# Nanobody design against a DUF86 domain-containing protein from Oceanospirillales

Target sequence: MTSTTILEATEKLDQFIHVLDDLYWESSQMEHKDILHNLARNLTDELIELHKVSIQDGHFKYEPISEQLRTISPQLAWLGDNLSMVARRTRTFSDAQPMVREIQMLIN

Starting nanobody (both chains are numbered sequentially): EVQLVESGGGLVQAGGSLRLSCVASGISISNNYLAWYRQPPGNERDWVATIIAGLPRYADSVKGRFTVSRDNAKNTLYLQMNSLEPEDTATYYCWDRYNGIWGQGTLVTVSS

Here is the predicted structure of the unmutated complex.
């Protein structure tokens, strides 16, 4: 019965975008950087929309706002499958690994 | 055409303060995901602070000491750094995620 609230989704997106920035700088391949950039860009658009919501409404159930979010699922799956090639720091890998699954569930 | 230019770095004694500026051209900063990163000597870049739609976020290492803000009329992002420590020594970069643009960086050196 547990559904994610707008406040929780905002926090999860903010944290994951952070990790995507770290991954972007750690990756050495432009193809990886392009995927990370596209993921971060689309999730940032969603975060911006969520920041417009009143803090008093943060307890309501989260539903994706941006139409583009459904288009990033393949790249997010790719990141989950290839995280060890992208993340150079153990800390970044450890932070990112559970978040990919959380965000996949969040935007479906 | 899109540029970010950082300034305000310099040498400061521990406990001191500096204010960094990032002047943007070719874009409006009011609607962008903007962040400050820093690169300590010999290390990789680390996130410092972000401001999105007026909501600031900070790395744990700088909370309570650094304040990010922006002036939309001047198209400028600021980082107010107080209670500086030698560990804050780094080149500080402004990042516009939306366009994938960095500035050239501004060096901050904190002497003990």
């Amino acid at each position: 019965m547990t559904s994610t609230t707008i406040l929780e989704a905002t926090e999860k997106l903010d944290q994951f975008i952070h990790v995507l920035d770290d991954l972007y700088w750690e990756s050495s391949q432009m193809e990886h950087k392009d995927i990370l950039h596209n993921l971060a860009r689309n999730l940032t658009d969603e975060l911006i929309e969520l920041h417009k919501v009143s803090i008093q409404d943060g307890h309501f159930k989260y539903e994706p706002i941006s139409e583009q979010l459904r288009t990033i699922s393949p790249q997010l799956a790719w990141l989950g499958d290839n995280l060890s090639m992208v993340a150079r720091r153990t800390r970044t890998f450890s932070d990112a690994q559970p978040m990919v699954r959380e965000i996949q569930m969040l935007i479906n | 055409e899109v540029q970010l230019v950082e300034s305000g770095g310099g040498l400061v004694q521990a406990g001191g303060s500096l204010r960094l500026s990032c002047v943007a051209s070719g874009i409006s900063i009011s609607n962008n995901y903007l962040a400050w990163y820093r690169q300590p000597p010999g290390n990789e870049r680390d996130w410092v602070a972000t401001i999105i739609a007026g909501l600031p976020r900070y790395a744990d290492s700088v909370k309570g000491r650094f304040t990010v803000s922006r002036d939309n009329a001047k198209n400028t992002l600021y980082l107010q750094m107080n209670s500086l420590e030698p560990e804050d020594t780094a080149t500080y970069y402004c990042w516009d995620r939306y366009n994938g643009i960095w500035g050239q960086g501004t060096l901050v050196t904190v002497s003990s």

All structures here are computed, and every effect on binding is a prediction, not a measurement.

## Variant 1

Q: The starting nanobody has no reliable pose to read contacts from. What does Y33->R/I52->L/R97->Q, one change per CDR, do?

A: It is predicted to bind far more tightly and becomes the current lead. Binder R33 forms a salt bridge with target D21 and rests against I17. Binder L52 meets target L47, I48 and H51, while binder Q97 hydrogen-bonds to target H37, A40 and T44. Charge pairing, hydrophobic contact and hydrogen bonding may all contribute.

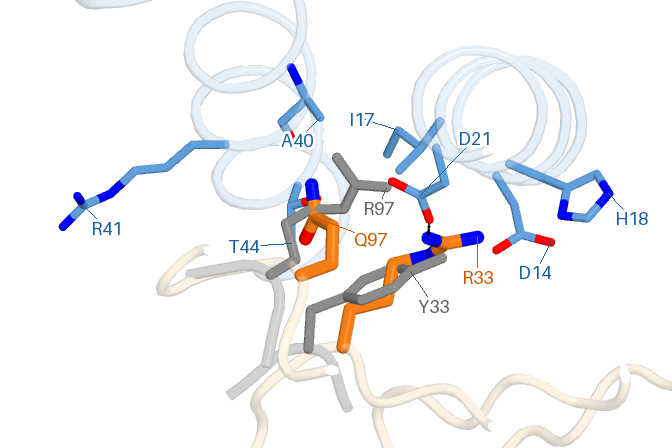
R97->Q/Y33->R near target I17, D21, A40 and T44, with old side chains gray, new ones orange and target residues blue. The close-ups each come from a single predicted structure, whose polar contacts are dashed; the discussion ignores those that don't recur across predictions.

## Variant 2

Q: Binder R33 pairs with target D21. In CDR3, Y98 lies against target R41, T44 and D45, hydrogen-bonding to D45 and, through backbone, to H37; N99 grazes target H37. What follows from R33->S/Y98->F/N99->I?

A: Affinity is expected to fall sharply, and the pose becomes uncertain. Serine cannot keep the salt bridge, a plausible but unisolated cause.

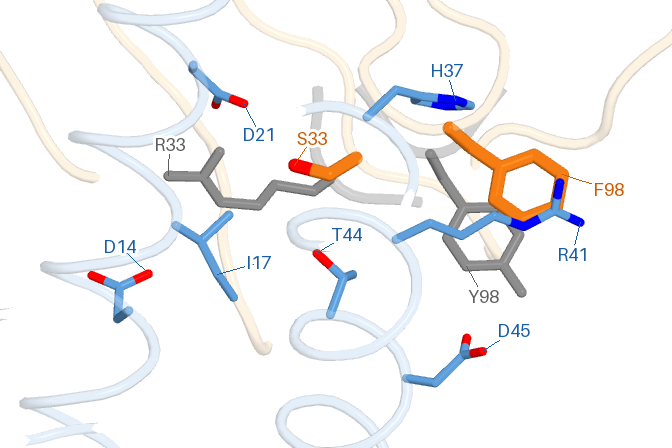
Y98->F/R33->S overlaid on the lead's pose, near target D21, R41 and D45.

## Variant 3

Q: Binder S30 in CDR1 has no stable contact. In CDR2, L52 meets target L47, I48 and H51, and A53 touches target H51. How does S30->D/L52->I/A53->L fare?

A: It is predicted to bind much worse, with no dependable pose. The added charge or the altered side-chain shapes could be responsible.

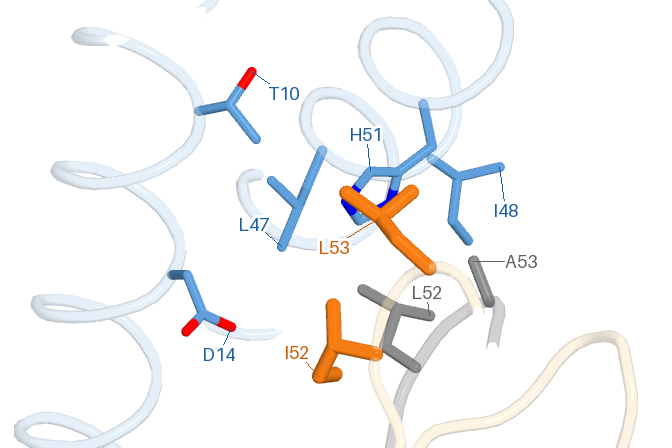
L52->I/A53->L overlaid on the lead's pose, near target L47, I48 and H51.

## Variant 4

Q: Binder L52 sits at target L47 and I48, R57 in CDR2 forms a salt bridge with target D14, and Y98 covers target R41 and T44. What about L52->Y/R57->H/Y98->Q?

A: These changes are predicted to weaken binding greatly, leaving no trustworthy pose. Each disturbs an established contact, so the blame cannot be divided.

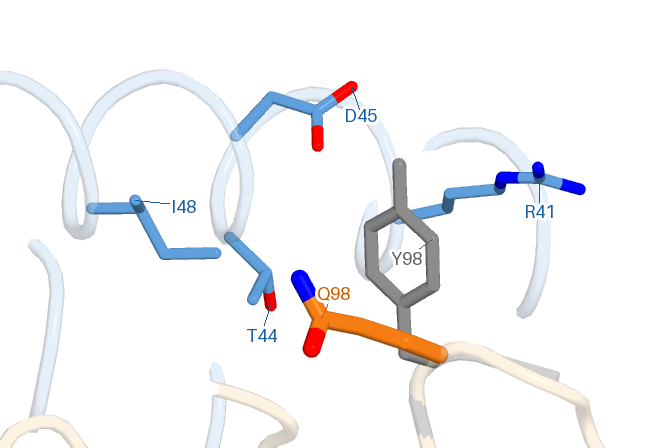
Y98->Q overlaid on the lead's pose, near target R41, T44 and D45.

## Variant 5

Q: Binder N31 in CDR1 brushes target I48, R57 pairs with target D14, and G100 in CDR3 skims target Y24 and H37. What does N31->L/R57->G/G100->P do?

A: Much weaker binding is predicted, and the placement is unresolved. Glycine removes the charge at 57, and proline may strain CDR3.

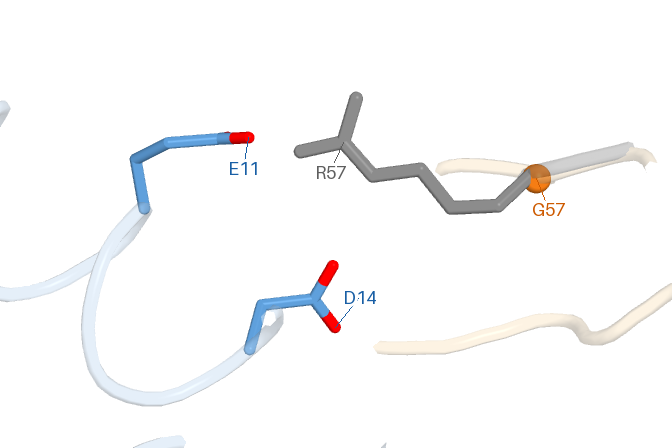
R57->G overlaid on the lead's pose, near target E11 and D14.

## Variant 6

Q: Binder Y98 lies across target R41, T44 and D45. What is the effect of Y98->S?

A: It is expected to reduce affinity greatly. Serine only grazes target H37 and R41. Binder R33 gains contact with target T44, but binder Y37 and W95 lose target W25. The ring probably both covers the helix and steadies the wider interface.

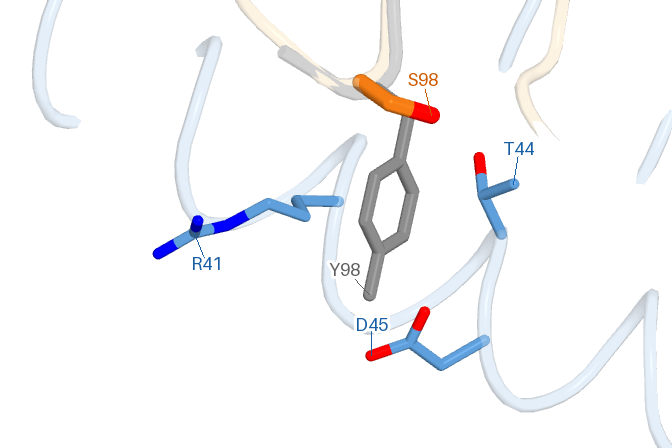
Y98->S near target R41, T44 and D45.

## Variant 7

Q: Binder R33 touches target I17 and pairs with D21. How does R33->K compare?

A: It is predicted to bind more weakly. Lysine keeps both interactions, so the contacts do not explain the drop. Arginine's broad guanidinium group may simply fit better.

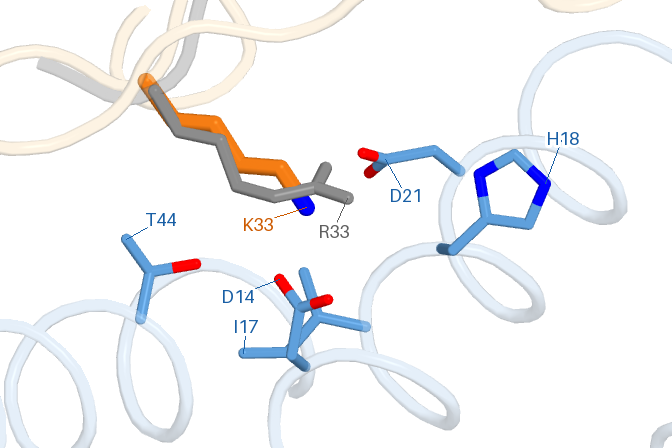
R33->K near target I17 and D21.

## Variant 8

Q: Binder N31 brushes target I48, Y98 hydrogen-bonds to target D45, and G100 skims target Y24 and H37. What comes of N31->F/Y98->E/G100->W?

A: The variant is predicted to bind far worse, without a reliable pose. Glutamate may repel target D45, and the added rings may crowd the interface.

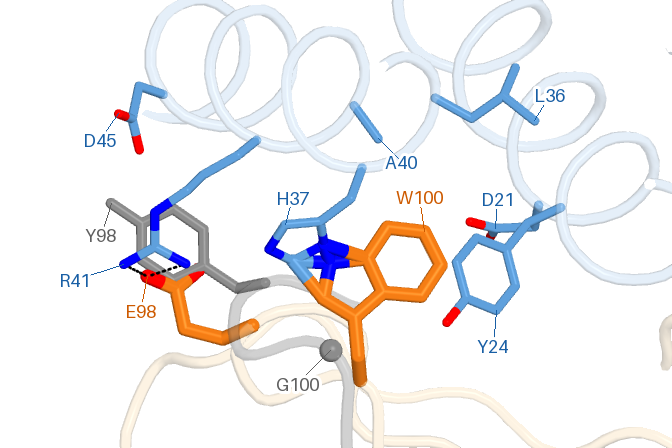
Y98->E/G100->W near target Y24, H37, R41 and D45.

## Variant 9

Q: Binder R33 and R57 pair with target D21 and D14 respectively, while binder N99 grazes target H37. What does R33->Q/R57->Y/N99->H do?

A: A steep loss of affinity is expected, and the model settles on no clear pose. Removing both positive charges opposite these aspartates is a likely contributor.

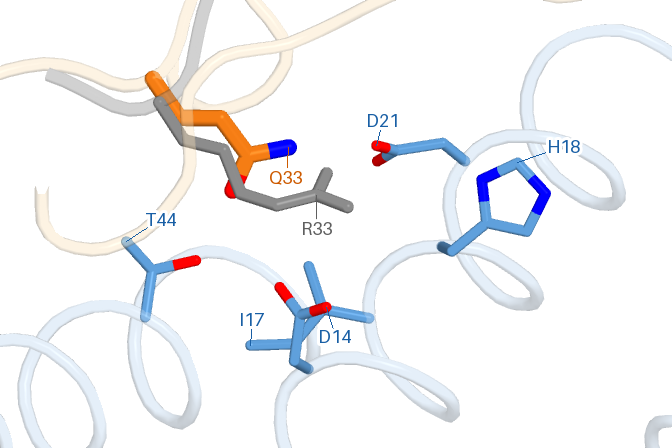
R33->Q overlaid on the lead's pose, near target I17 and D21.

## Variant 10

Q: Binder L52 nestles against target L47, I48 and H51. What happens with L52->R?

A: This is predicted to weaken binding severely, and the pose becomes uncertain. A long, charged side chain probably suits this largely hydrophobic patch poorly.

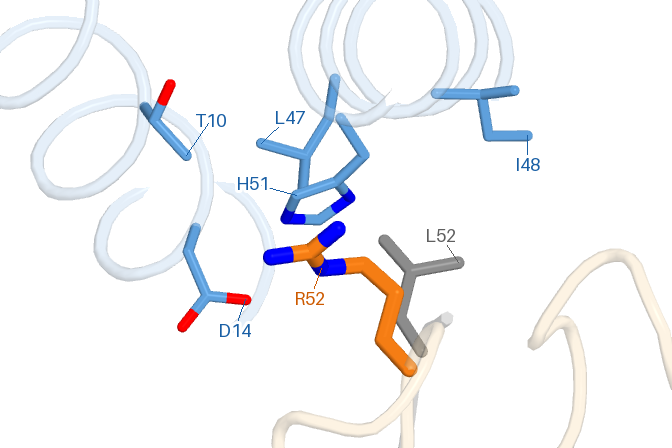
L52->R overlaid on the lead's pose, near target L47, I48 and H51.

## Variant 11

Q: Binder A53 touches target H51. What happens with A53->L?

A: It is expected to enhance affinity, and this variant becomes the current lead. Leucine reaches target I48 as well as H51, and binder R33 gains target T44. The larger side chain likely extends the hydrophobic contact. Variant 3 also carried L53, so its loss probably involves S30->D, L52->I or the combination.

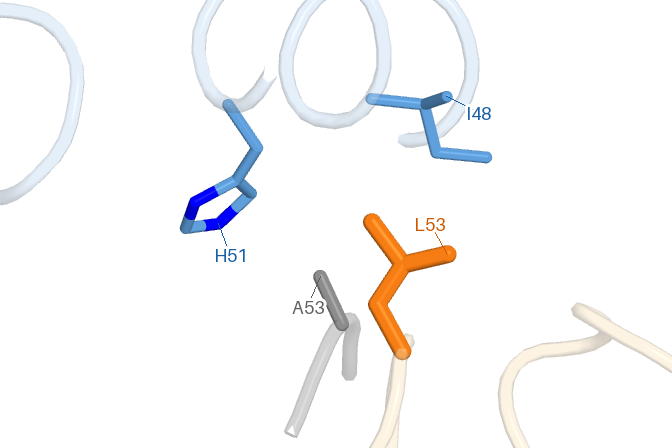
A53->L near target I48 and H51.

## Variant 12

Q: Binder L52 now contacts target L47 and I48, Y98 meets target H37, R41 and D45, and G100 skims target Y24 and H37. How does L52->I/Y98->F/G100->F fare?

A: It is predicted to bind much more weakly, with no dependable pose. Isoleucine branches nearer the backbone than leucine and may fit poorly, though the changes to CDR3 could also matter.

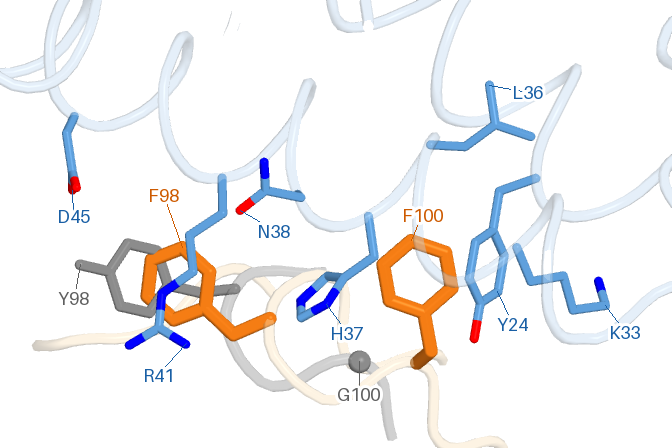
Y98->F/G100->F overlaid on the lead's pose, near target Y24, H37, R41 and D45.

## Variant 13

Q: Binder N31 brushes target I48, L52 contacts target L47 and I48, and Y98 lies on target R41 and D45. What about N31->Y/L52->I/Y98->Q?

A: Far worse binding is predicted, and the placement is unresolved. Losing the ring at 98 echoes variant 6. Every design with I52, including the start, lacks a reliable pose, but that change is never tested alone.

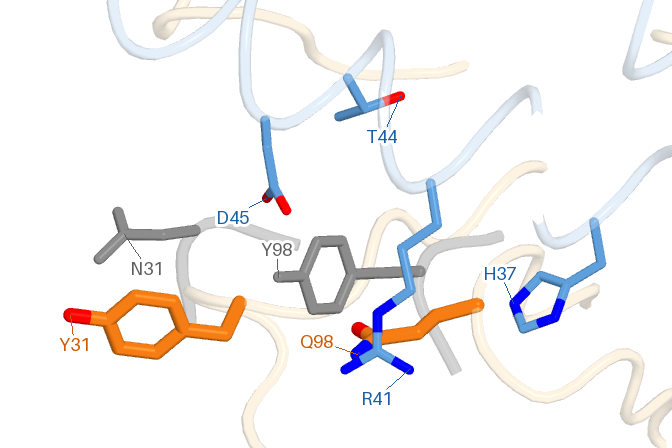
Y98->Q/N31->Y overlaid on the lead's pose, near target H37, R41 and D45.

## Variant 14

Q: Binder R33 meets target I17, T44 and D21, R57 pairs with target D14, and G100 skims target Y24 and H37. What does R33->L/R57->S/G100->K do?

A: It is expected to reduce affinity sharply, leaving no trustworthy pose. As in variant 9, neither aspartate keeps its arginine partner, which may mask any effect of K100.

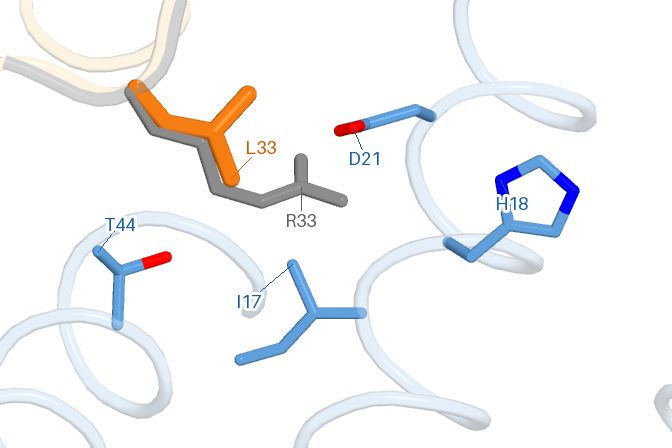
R33->L overlaid on the lead's pose, near target I17, D21 and T44.

## Variant 15

Q: Binder P56 in CDR2 has no stable contact, Y98 hydrogen-bonds to target D45, and G100 skims target Y24 and H37. What follows from P56->I/Y98->F/G100->R?

A: The changes are predicted to strengthen binding greatly, and all pass into the current lead. Binder R100 forms a salt bridge with target D34 and both lies against and hydrogen-bonds to Y24 and H37. Binder F98 gives up target D45 but keeps the H37 backbone bond and covers R41, T44 and I48. Binder I56 has no lasting contact.

Elsewhere, binder Y37 hydrogen-bonds to target W25, binder L52 reaches target T44, and binder L55 meets target D14. Binder E44 and R45 lose target R89, and R45 also leaves target W25. R100 is a plausible driver, though the gain belongs to the changes together. F98 is evidently tolerated here, suggesting that the ring matters more than the hydroxyl.

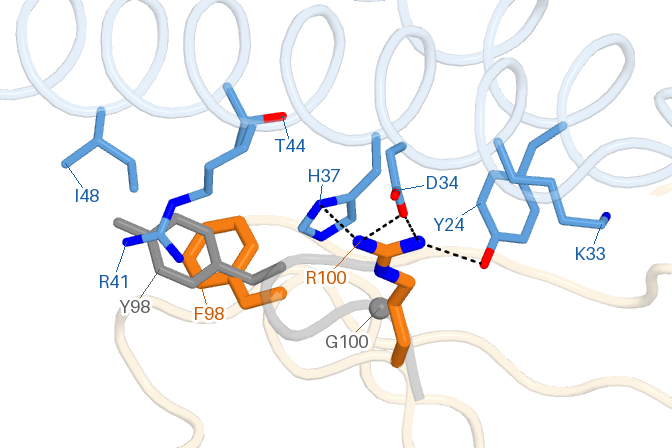
Y98->F/G100->R near target Y24, D34, H37, R41, T44 and I48.

## Variant 16

Q: Binder R100 engages target Y24, D34 and H37. What is the effect of R100->F?

A: It is predicted to bind far worse, and the pose becomes uncertain. Phenylalanine can make neither the salt bridge nor the side-chain hydrogen bonds. Since glycine here allowed a pose, the rigid ring may also fit badly.

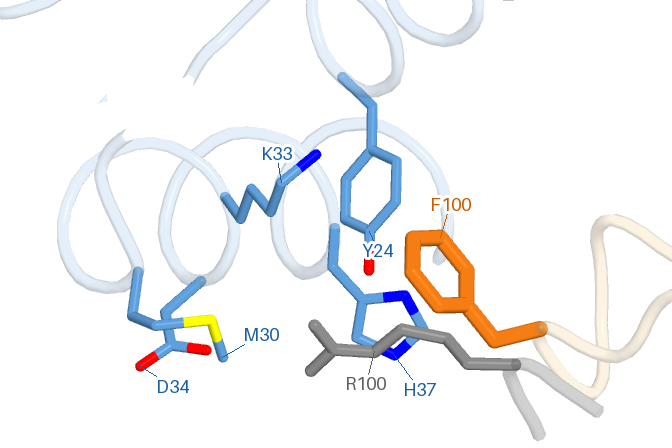
R100->F near target Y24, D34 and H37.

## What this target wants

Variant 15 is the best design overall, with a confidently modelled interface and much tighter predicted binding than the start. It carries Y33->R/I52->L/A53->L/P56->I/R97->Q/Y98->F/G100->R.

Final sequence: EVQLVESGGGLVQAGGSLRLSCVASGISISNNRLAWYRQPPGNERDWVATILLGLIRYADSVKGRFTVSRDNAKNTLYLQMNSLEPEDTATYYCWDQFNRIWGQGTLVTVSS

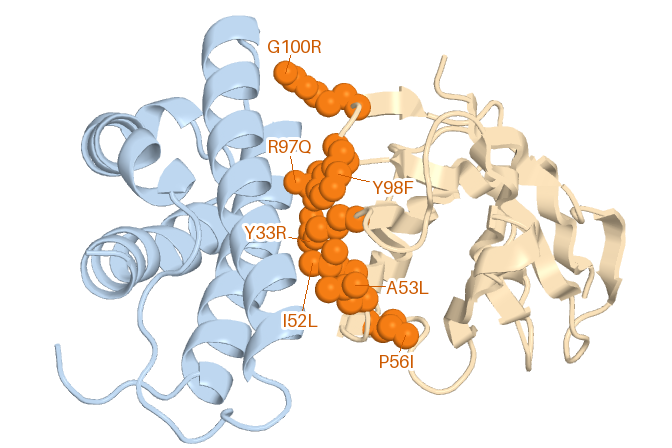
The final complex, with the target pale blue, the binder pale orange and side chains that differ from the start as orange spheres.

The predictions favor arginines facing the target's acidic residues: binder R33 at D21, R100 at D34, and R57 at E11 and D14, although position 57 is never changed alone. They also favor binder leucines at 52 and 53 against the target's L47, I48 and H51 patch, and an aromatic ring at binder 98 over target R41 and T44. Binder Q97 and F98 add backbone hydrogen bonds with target H37. In the framework, binder Y37 and W102 join CDR3's W95 around target W25, while binder W47 rests on target H18.

The predictions argue against lysine at binder position 33, arginine at 52, serine at 98 and phenylalanine at 100. Isoleucine at 52 and removal of R57 also look unfavorable, though that evidence comes only from combined changes.